Point mutations in a minibinder against an integron gene cassette protein

The target was an integron gene cassette protein from Burkholderiaceae, and the sequence used may represent a single domain of it. Its binding site was mostly helical. One part combined the aromatic side chains of tryptophan, tyrosine and phenylalanine with acidic and amide neighbors, while another offered small aliphatic side chains among polar ones.

Target sequence: MGREMTHGIESGEYWDAIEGEAVLAVEQGMDASACPYVAGSDEANYWLFTFENFRARPYVEGGGRAARAGQPITACPSGLESSLREAWEQGWRVTNDGEFRRLKDLEIEFRVTGAIRK

Starting minibinder, 91 residues: MLERFLEAFPEEKRSQAKVLARVVRKLLKENGFSAEQAAVAGDIVLEDIEEMYREAGERLTPEVMREMPPKIRRRVAELSAIKEYEEKLRQ

Structure prediction before any mutation:
């Protein structure tokens, strides 16, 4: 049957396995060069997105905590790779720059498009 | 909707678009959206991706693909903040 048919029938399992590989690489302290897939392939793109997302998550959370604690954006740790610095600053900005008006605009968009909290 | 989203892309780019849609779904799940919430919030984020695609000249070059994850993550975080605020109001 081949991978293509199995993928088409149980499409989530194929991608879940790729996701698991990327998460494991982060947990093992590897860098993006550990990606086992051909550059530019769909598998490589998904692996790299997963890798970067999981690696960035603690930094997004840290930026948010810093903003809630009243720390300035310059409190971002020094020596971070640009992608992790961007993640920390994103977490800080989402938390700190959430003026009532901006959150209100997003709330309106969320409700207008039918996203209903139940 | 995934089908509507994919129709915005020519056939040769749809596999890349599917990867992006899967990233969106994964991020929404990680941020605690229920399946019903994720379906609607997902459409919002997918529309943002369509806009980024058009602003890039309808290209999914490696540069475009590298720039999308931060923007997608920011949008999901904003929707998550709204969701969390509404959940606190229900306490």
């Amino acid at each position: 049957m081949g991978r293509e048919m199995t993928h088409g029938i149980e499409s989530g399992e194929y991608w879940d396995a790729i996701e698991g590989e990327a998460v494991l690489a982060v947990e093992q302290g590897m860098d993006a060069s550990a990606c086992p897939y051909v550059a530019g392939s769909d598998e490589a793109n998904y692996w790299l997105f997963t890798f970067e997302n999981f690696r960035a998550r603690p930094y997004v959370e840290g930026g948010g905590r810093a903003a809630r604690a009243g720390q300035p954006i310059t409190a971002c740790p020094s020596g971070l790779e640009s992608s992790l610095r961007e993640a920390w600053e994103q977490g800080w900005r989402v938390t700190n720059d959430g003026e009532f008006r901006r959150l209100k605009d997003l709330e309106i968009e969320f409700r207008v498009t039918g996203a209903i909290r139940k | 909707m995934l089908e509507r989203f994919l129709e915005a892309f020519p056939e040769e780019k749809r596999s890349q678009a599917k990867v992006l849609a899967r990233v969106v779904r994964k991020l929404l799940k990680e941020n605690g959206f229920s399946a019903e919430q994720a379906a609607v919030a997902g459409d919002i984020v997918l529309e943002d991706i369509e806009e980024m695609y058009r602003e890039a000249g309808e290209r999914l070059t490696p540069e475009v693909m590298r720039e999308m994850p931060p923007k997608i993550r920011r949008r999901v975080a904003e929707l998550s903040a709204i969701k969390e605020y509404e959940e606190k109001l229900r306490q």

All structures and binding outcomes described here came from computation, not from measurement. Each trial made one mutation in the template, meaning the best design up to that point, and was compared with it.

In the starting model, binder helix 2 laid Val19, Leu20, Arg22 and Val23 across the target patch formed by Trp15, Tyr46 and Phe49. Binder helix 4 ran from target Phe49 past Gln90 and Val94 toward the target's C-terminal stretch, which binder helix 3 also touched.

Trial 1 made A81F in binder helix 4, and the modelled interaction got weaker. Ala81 had only grazed target Leu103, and with phenylalanine there the binder could not be placed reliably. The ring may have been hard to accommodate in this particular template, but no dependable contacts were available to show that.

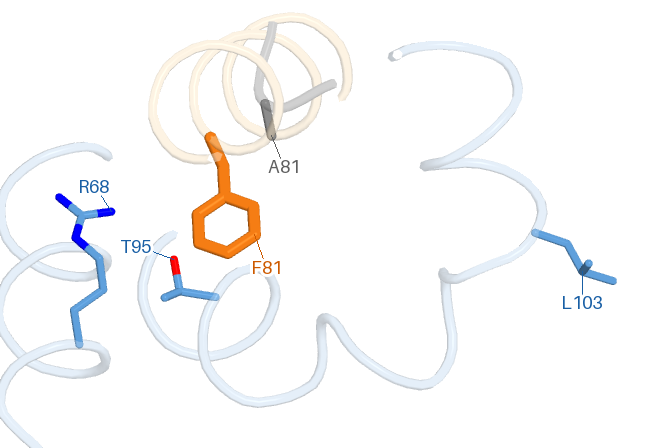
A81F near target Arg68, Thr95 and Leu103, with the old side chain in gray, the new one in orange and target residues in blue. Only one of the repeated predictions is pictured each time, with dashes for its possible hydrogen bonds; a bond that most other predictions lack is treated as absent in the text.

Trial 2, L79A, was disfavored by the calculation. Leu79, also in binder helix 4, had no persistent contact with the target, yet shortening it left the binding mode uncertain. A leucine can matter by supporting the binder's own fold, although that was only an inference here.

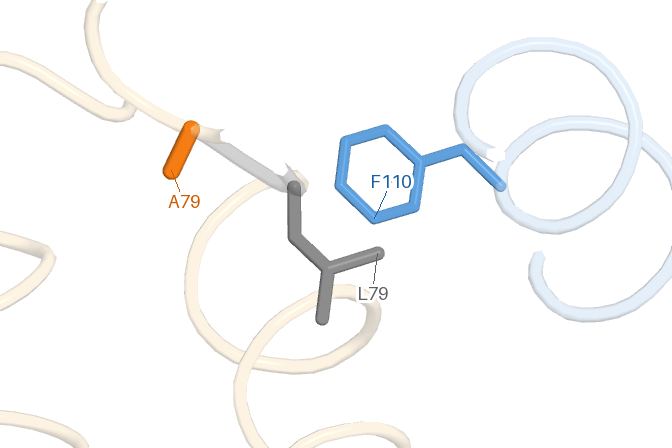
L79A, shown with target Phe110.

In trial 3, the predicted effect of L79V was negative. Valine kept more hydrophobic bulk than alanine, but again no trustworthy complex emerged. Both replacements were smaller than leucine, so lost internal packing would fit both results; target contacts explained neither.

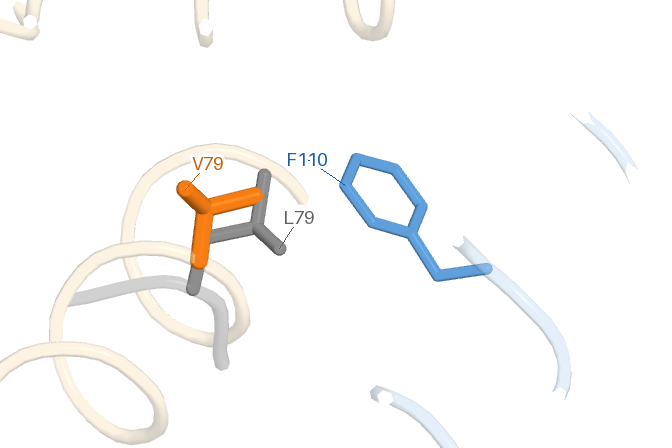
L79V, shown with target Phe110.

The mutation in trial 4, I82F, was expected to reduce affinity. Ile82 in binder helix 4 had rested against target Leu106 and Glu107, whereas the variant had no well-defined placement. Both side chains are hydrophobic, so the larger, flatter shape of phenylalanine was a plausible cause.

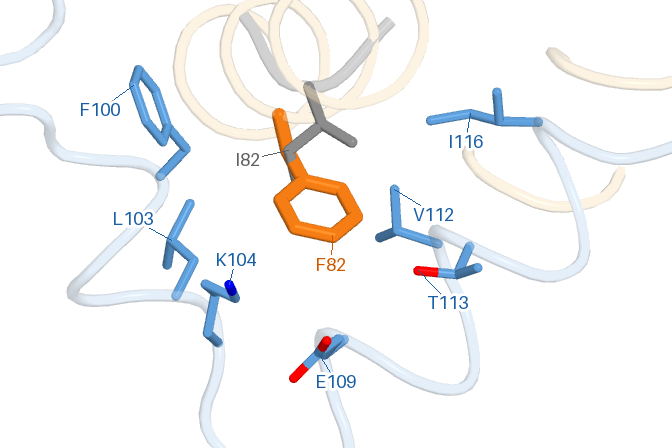
I82F among target residues including Phe100, Leu103, Glu109 and Val112.

Trial 5 introduced R22Y in binder helix 2, which was expected to hurt. Arg22 had packed against target Trp15 and Tyr46, hydrogen-bonded to that tyrosine and formed a salt bridge with target Asp16. The variant's position on the target was unresolved. Tyrosine probably could not replace arginine's combination of flexible reach and positive charge.

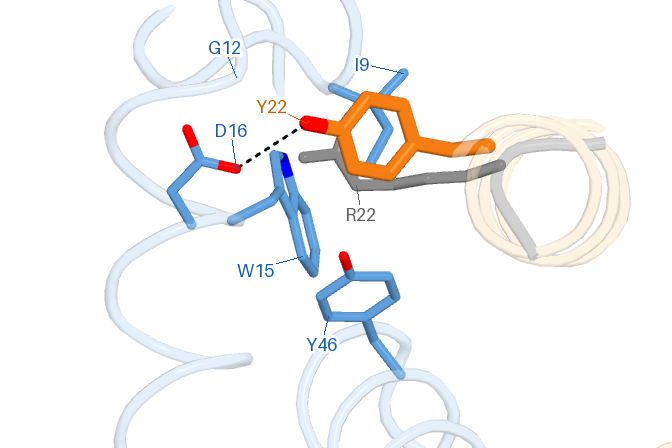
R22Y with target Ile9, Gly12, Trp15, Asp16 and Tyr46.

With P70E in trial 6, the modelled interaction weakened. Pro70 in binder helix 4 had lightly brushed target Glu86 and Gln90, and the glutamate variant gave no reliable arrangement. Repulsion from target Glu86 was one possible reason. The starting design remained the template.

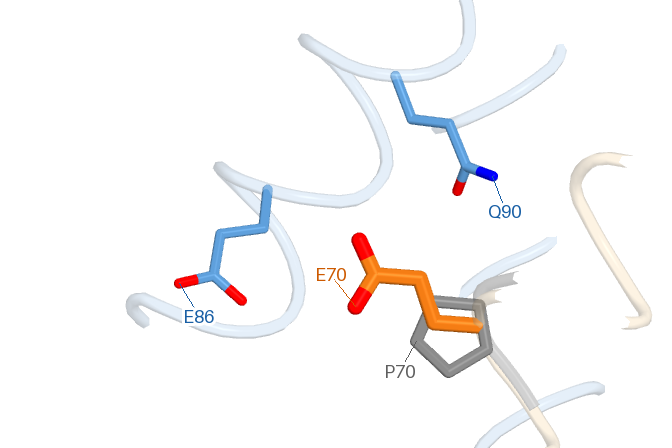
P70E beside target Glu86 and Gln90.

Trial 7 made A77L, and the modelled interaction got much stronger. Ala77 in binder helix 4 had contacted target Val94, while leucine reached both Val94 and Val60. The longer aliphatic side chain probably filled hydrophobic space that a methyl group had left open.

Nearby, the backbone of binder Pro70 gained a hydrogen bond to target Gln90, and binder Arg73 gained a salt bridge with target Glu52 and packing against target Ala87. Binder Arg22 lost its hydrogen bond to target Tyr46. The gains suggested that this stretch of helix 4 had seated better as a whole. A77L was carried forward in the template.

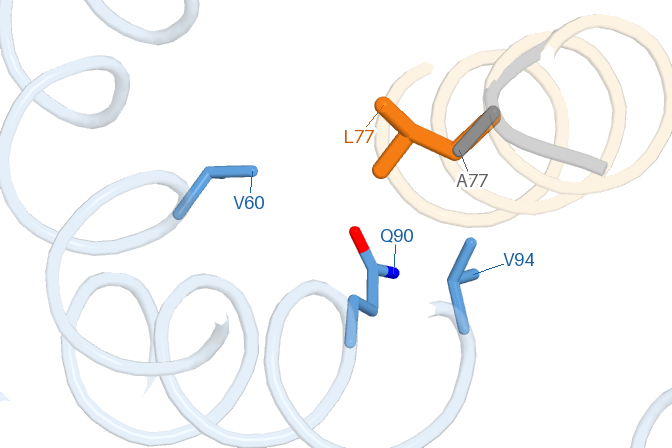
A77L with target Val60, Gln90 and Val94.

Trial 8, V19K, was strongly disfavored by the calculation. In the template, Val19 of binder helix 2 sat against target Asp42, Asn45 and Tyr46; with lysine, no convincing binding mode was found. Despite the nearby acid, this spot seemed better suited to a compact nonpolar group than to a long side chain whose charge is costly to bury.

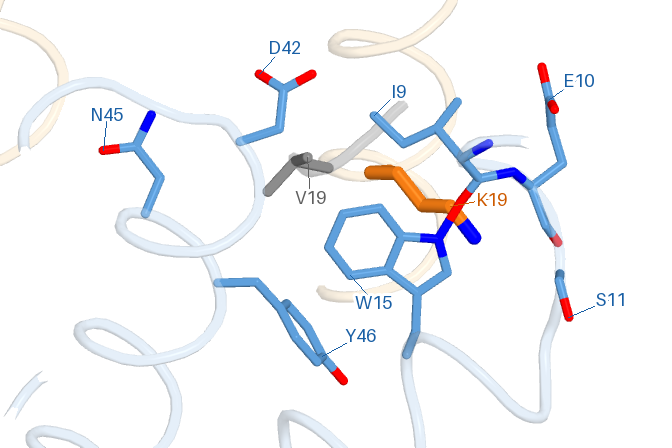
V19K laid onto the earlier design's pose, with target residues including Trp15, Asp42, Asn45 and Tyr46.

For S15Y in trial 9, the predicted effect was strongly negative. Ser15 in binder helix 2 had hydrogen-bonded to target Asp42. Tyrosine leaned on target Trp15 instead, and the binder shifted, bringing its Val19 against that tryptophan too. Binder Val40 lost target Ala115, binder Met65 lost target Asn45, and the salt bridge from binder Arg73 to target Glu52 disappeared. The new aromatic contact apparently did not pay for what it displaced.

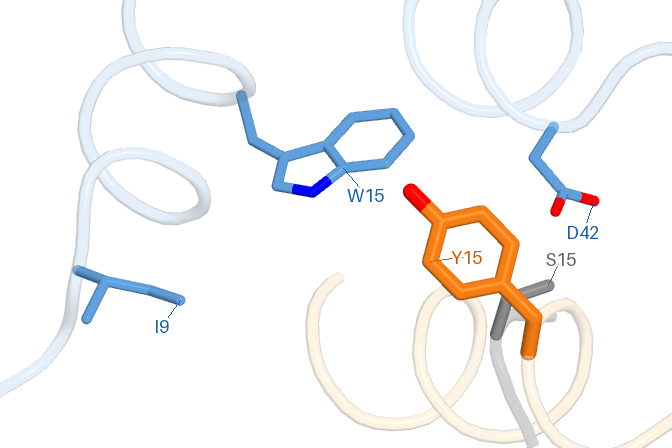
S15Y with target Ile9, Trp15 and Asp42.

Trial 10 placed D43L in binder helix 3 and was expected to reduce affinity sharply. Asp43 had made no consistent target contact, and the leucine variant could not be positioned with any certainty. The contacts did not explain this result.

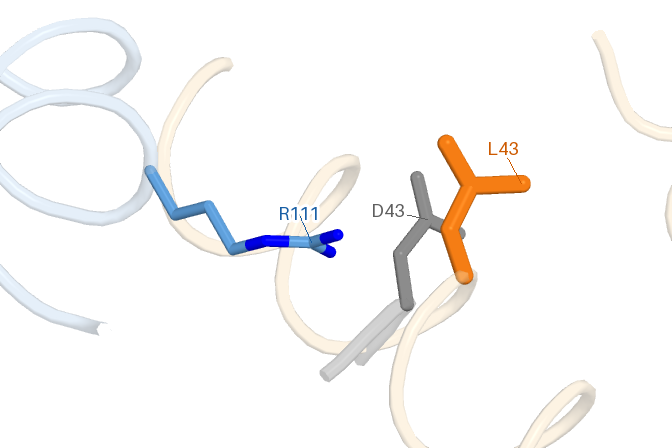
D43L laid onto the earlier design's pose, with target Arg111.

R73E, in trial 11, was expected to hurt considerably. Arg73 in binder helix 4 had paired with target Glu52, packed against Ala87 and hydrogen-bonded to Gln90. No dependable complex was obtained with glutamate. The reversal presumably turned attraction to target Glu52 into repulsion, while also shortening the side chain's reach.

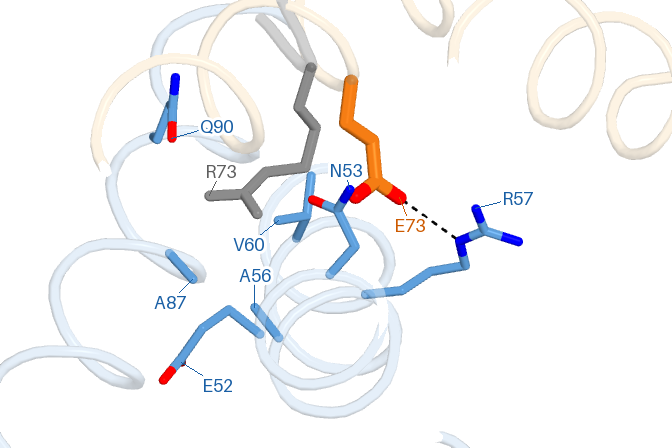
R73E among target residues including Glu52, Ala87 and Gln90.

Trial 12 made E78R, and the modelled interaction became far weaker. Glu78 in binder helix 4 had only skimmed target Val94 and Leu103, and arginine skimmed just Val94. Elsewhere, binder Met68 gained packing against target Phe49. These small differences did not account for so large a drop, though the added positive charge may have sat poorly on an already arginine-rich helix.

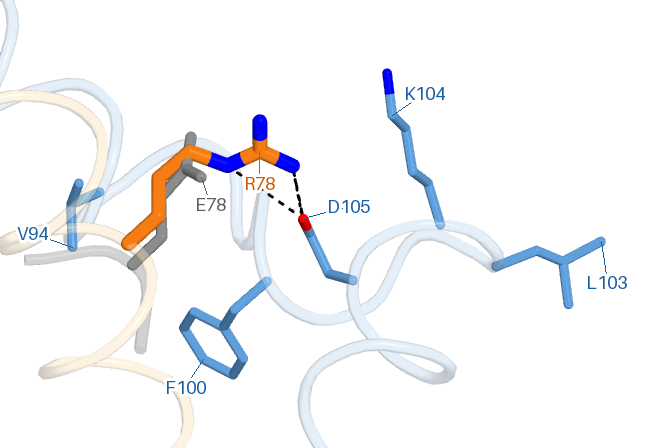
E78R with target Val94, Phe100, Leu103, Lys104 and Asp105.

In trial 13, R90P left predicted binding about the same. Arg90, at the end of binder helix 4, had lain against target Arg117, putting like charges close together. Proline had no lasting target contact. Lost packing and relieved repulsion may have cancelled, or this end of the binder may have contributed little. The mutation was not kept.

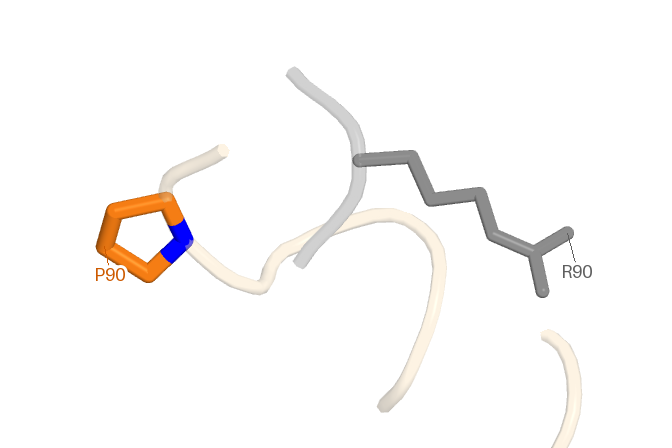
R90P with the old binder laid onto the new pose and no target residue close enough to be drawn.

The calculation heavily disfavored R22D in trial 14. Binder Arg22 had still packed against target Trp15 and Tyr46 and paired with Asp16, whereas aspartate scarcely reached Tyr46. Binder Lys26 picked up a hydrogen bond to that tyrosine, but binder Leu77 lost its packing against target Val94. Together with R22Y, this suggested that the aromatic and acidic surroundings preferred a long cationic side chain to either a ring or a short acid.

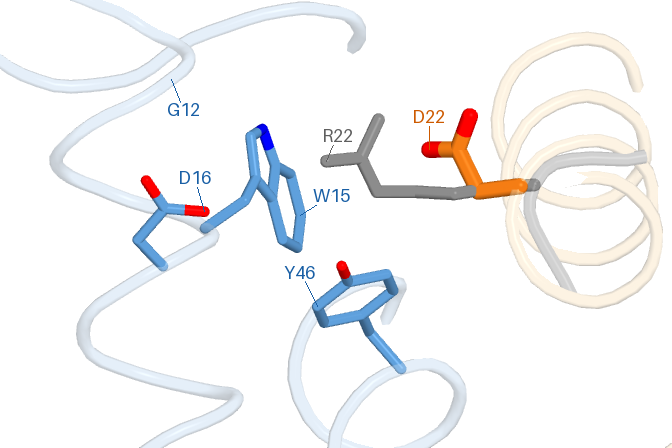
R22D with target Gly12, Trp15, Asp16 and Tyr46.

Trial 15, K26M, was expected to enhance affinity. Lys26 in binder helix 2 had packed against target Glu19 and formed a salt bridge with it. Methionine gave up the charge pair, kept the packing and also reached target Thr50 and Asn53. The binder shifted, so that its Glu30 met target Phe54, while its Val40 and Met65 lost target Ala115 and Asn45, respectively. A flexible nonpolar chain covering more surface was apparently worth more here than the salt bridge. The template became A77L+K26M.

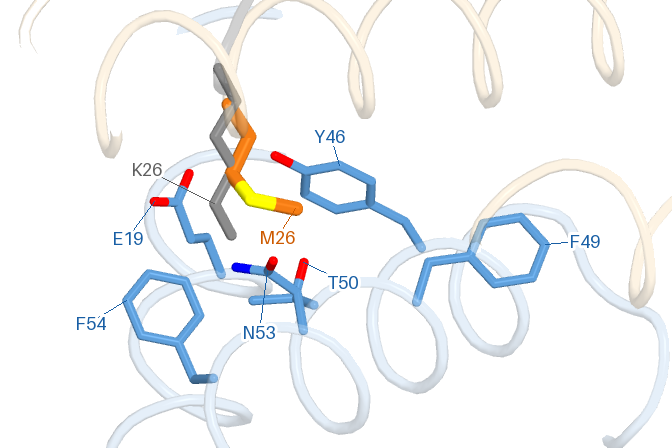
K26M among target residues including Glu19, Thr50, Asn53 and Phe54.

Trial 16 made A81F in this template, and the predicted effect was roughly neutral. Binder Ala81 had been in marginal contact with target Val94, while phenylalanine lay against target Thr95, Gly98 and Glu99. Binder Glu30 and Glu78 gained packing against target Arg57 and Val94, respectively, and binder Val19 lost target Asn45. The extra contacts brought no clear benefit, so alanine stayed. The contrast with trial 1 suggested that tolerance for this ring depended on the rest of the design.

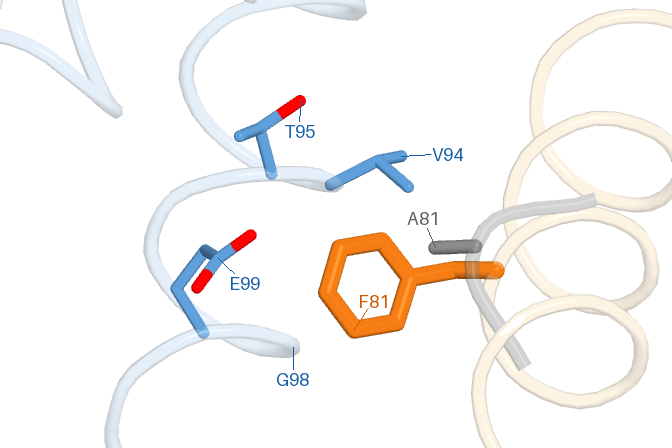
A81F with target Val94, Thr95, Gly98 and Glu99.

With K29R in trial 17, the modelled interaction was essentially unchanged. Lysine and arginine at this position in binder helix 2 both formed a salt bridge with target Glu19, so the charge seemed to matter more than the group carrying it. The template kept Lys29.

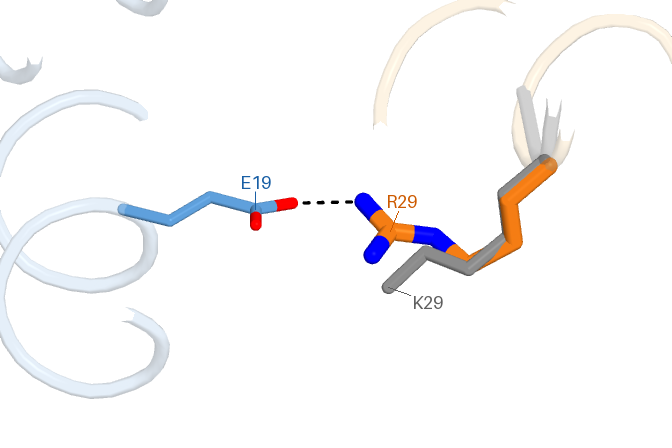
K29R beside target Glu19.

Trial 18, P69F, was favored by the calculation. Pro69 in binder helix 4 had touched target Phe49, and phenylalanine kept that contact while extending to target Glu52 and Asn53. Binder Val19 lost its packing against target Phe49, as did binder Arg74 against target Gln90. The ring's broader coverage probably outweighed those losses, though removing a proline from the helix could also have contributed. P69F was kept.

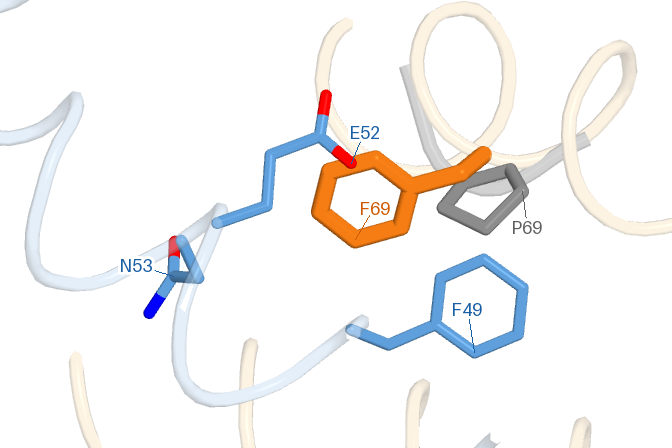
P69F with target Phe49, Glu52 and Asn53.

The best design overall was K26M+P69F+A77L. Its predicted interaction was much stronger than that of the starting design, and its interface was modelled with confidence.

Final sequence: MLERFLEAFPEEKRSQAKVLARVVRMLLKENGFSAEQAAVAGDIVLEDIEEMYREAGERLTPEVMREMFPKIRRRVLELSAIKEYEEKLRQ

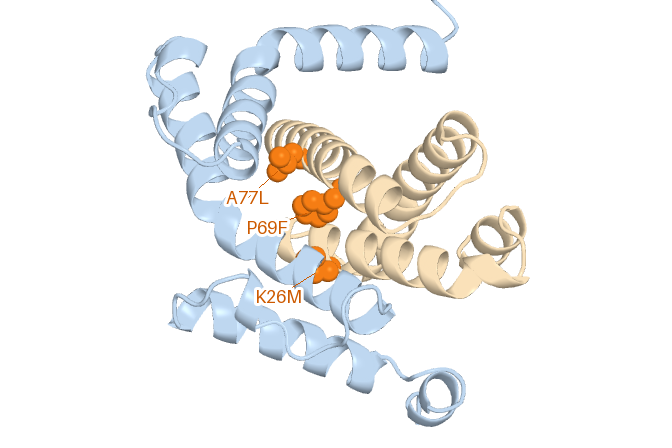
The whole final complex, with the target in pale blue, the binder in pale orange and the side chains of K26M+P69F+A77L as orange spheres.

Taken together, the predictions favored an interface carried by binder helices 2 and 4, with nonpolar side chains extending contacts that already existed. These were a leucine at binder position 77 spanning target Val60 and Val94, a methionine at 26 against target Thr50 and Asn53, and a phenylalanine at 69 against target Phe49, Glu52 and Asn53. The leucine gave the largest predicted gain. Binder Val23, Leu27 and Met65 completed the packing around target Tyr46, Phe49 and Asn53, but were not varied.

Around that packing, the predictions favored a small hydrogen-bonding residue at binder position 15 for target Asp42, a compact nonpolar one at 19, and either lysine or arginine at 29 for target Glu19. Arginine was preferred at binder positions 22 and 73. In the final model, Arg22 lay against target Trp15 and Tyr46 and Arg73 engaged target Ala87 and Gln90, although neither retained its earlier salt bridge.

The calculations argued against reversing the charge at binder positions 22, 73 or 78, placing tyrosine at 15 or 22, putting lysine at 19 or glutamate at 70, and enlarging Ile82 to phenylalanine. They also favored keeping binder Asp43 and Leu79, even though neither had a stable contact with the target.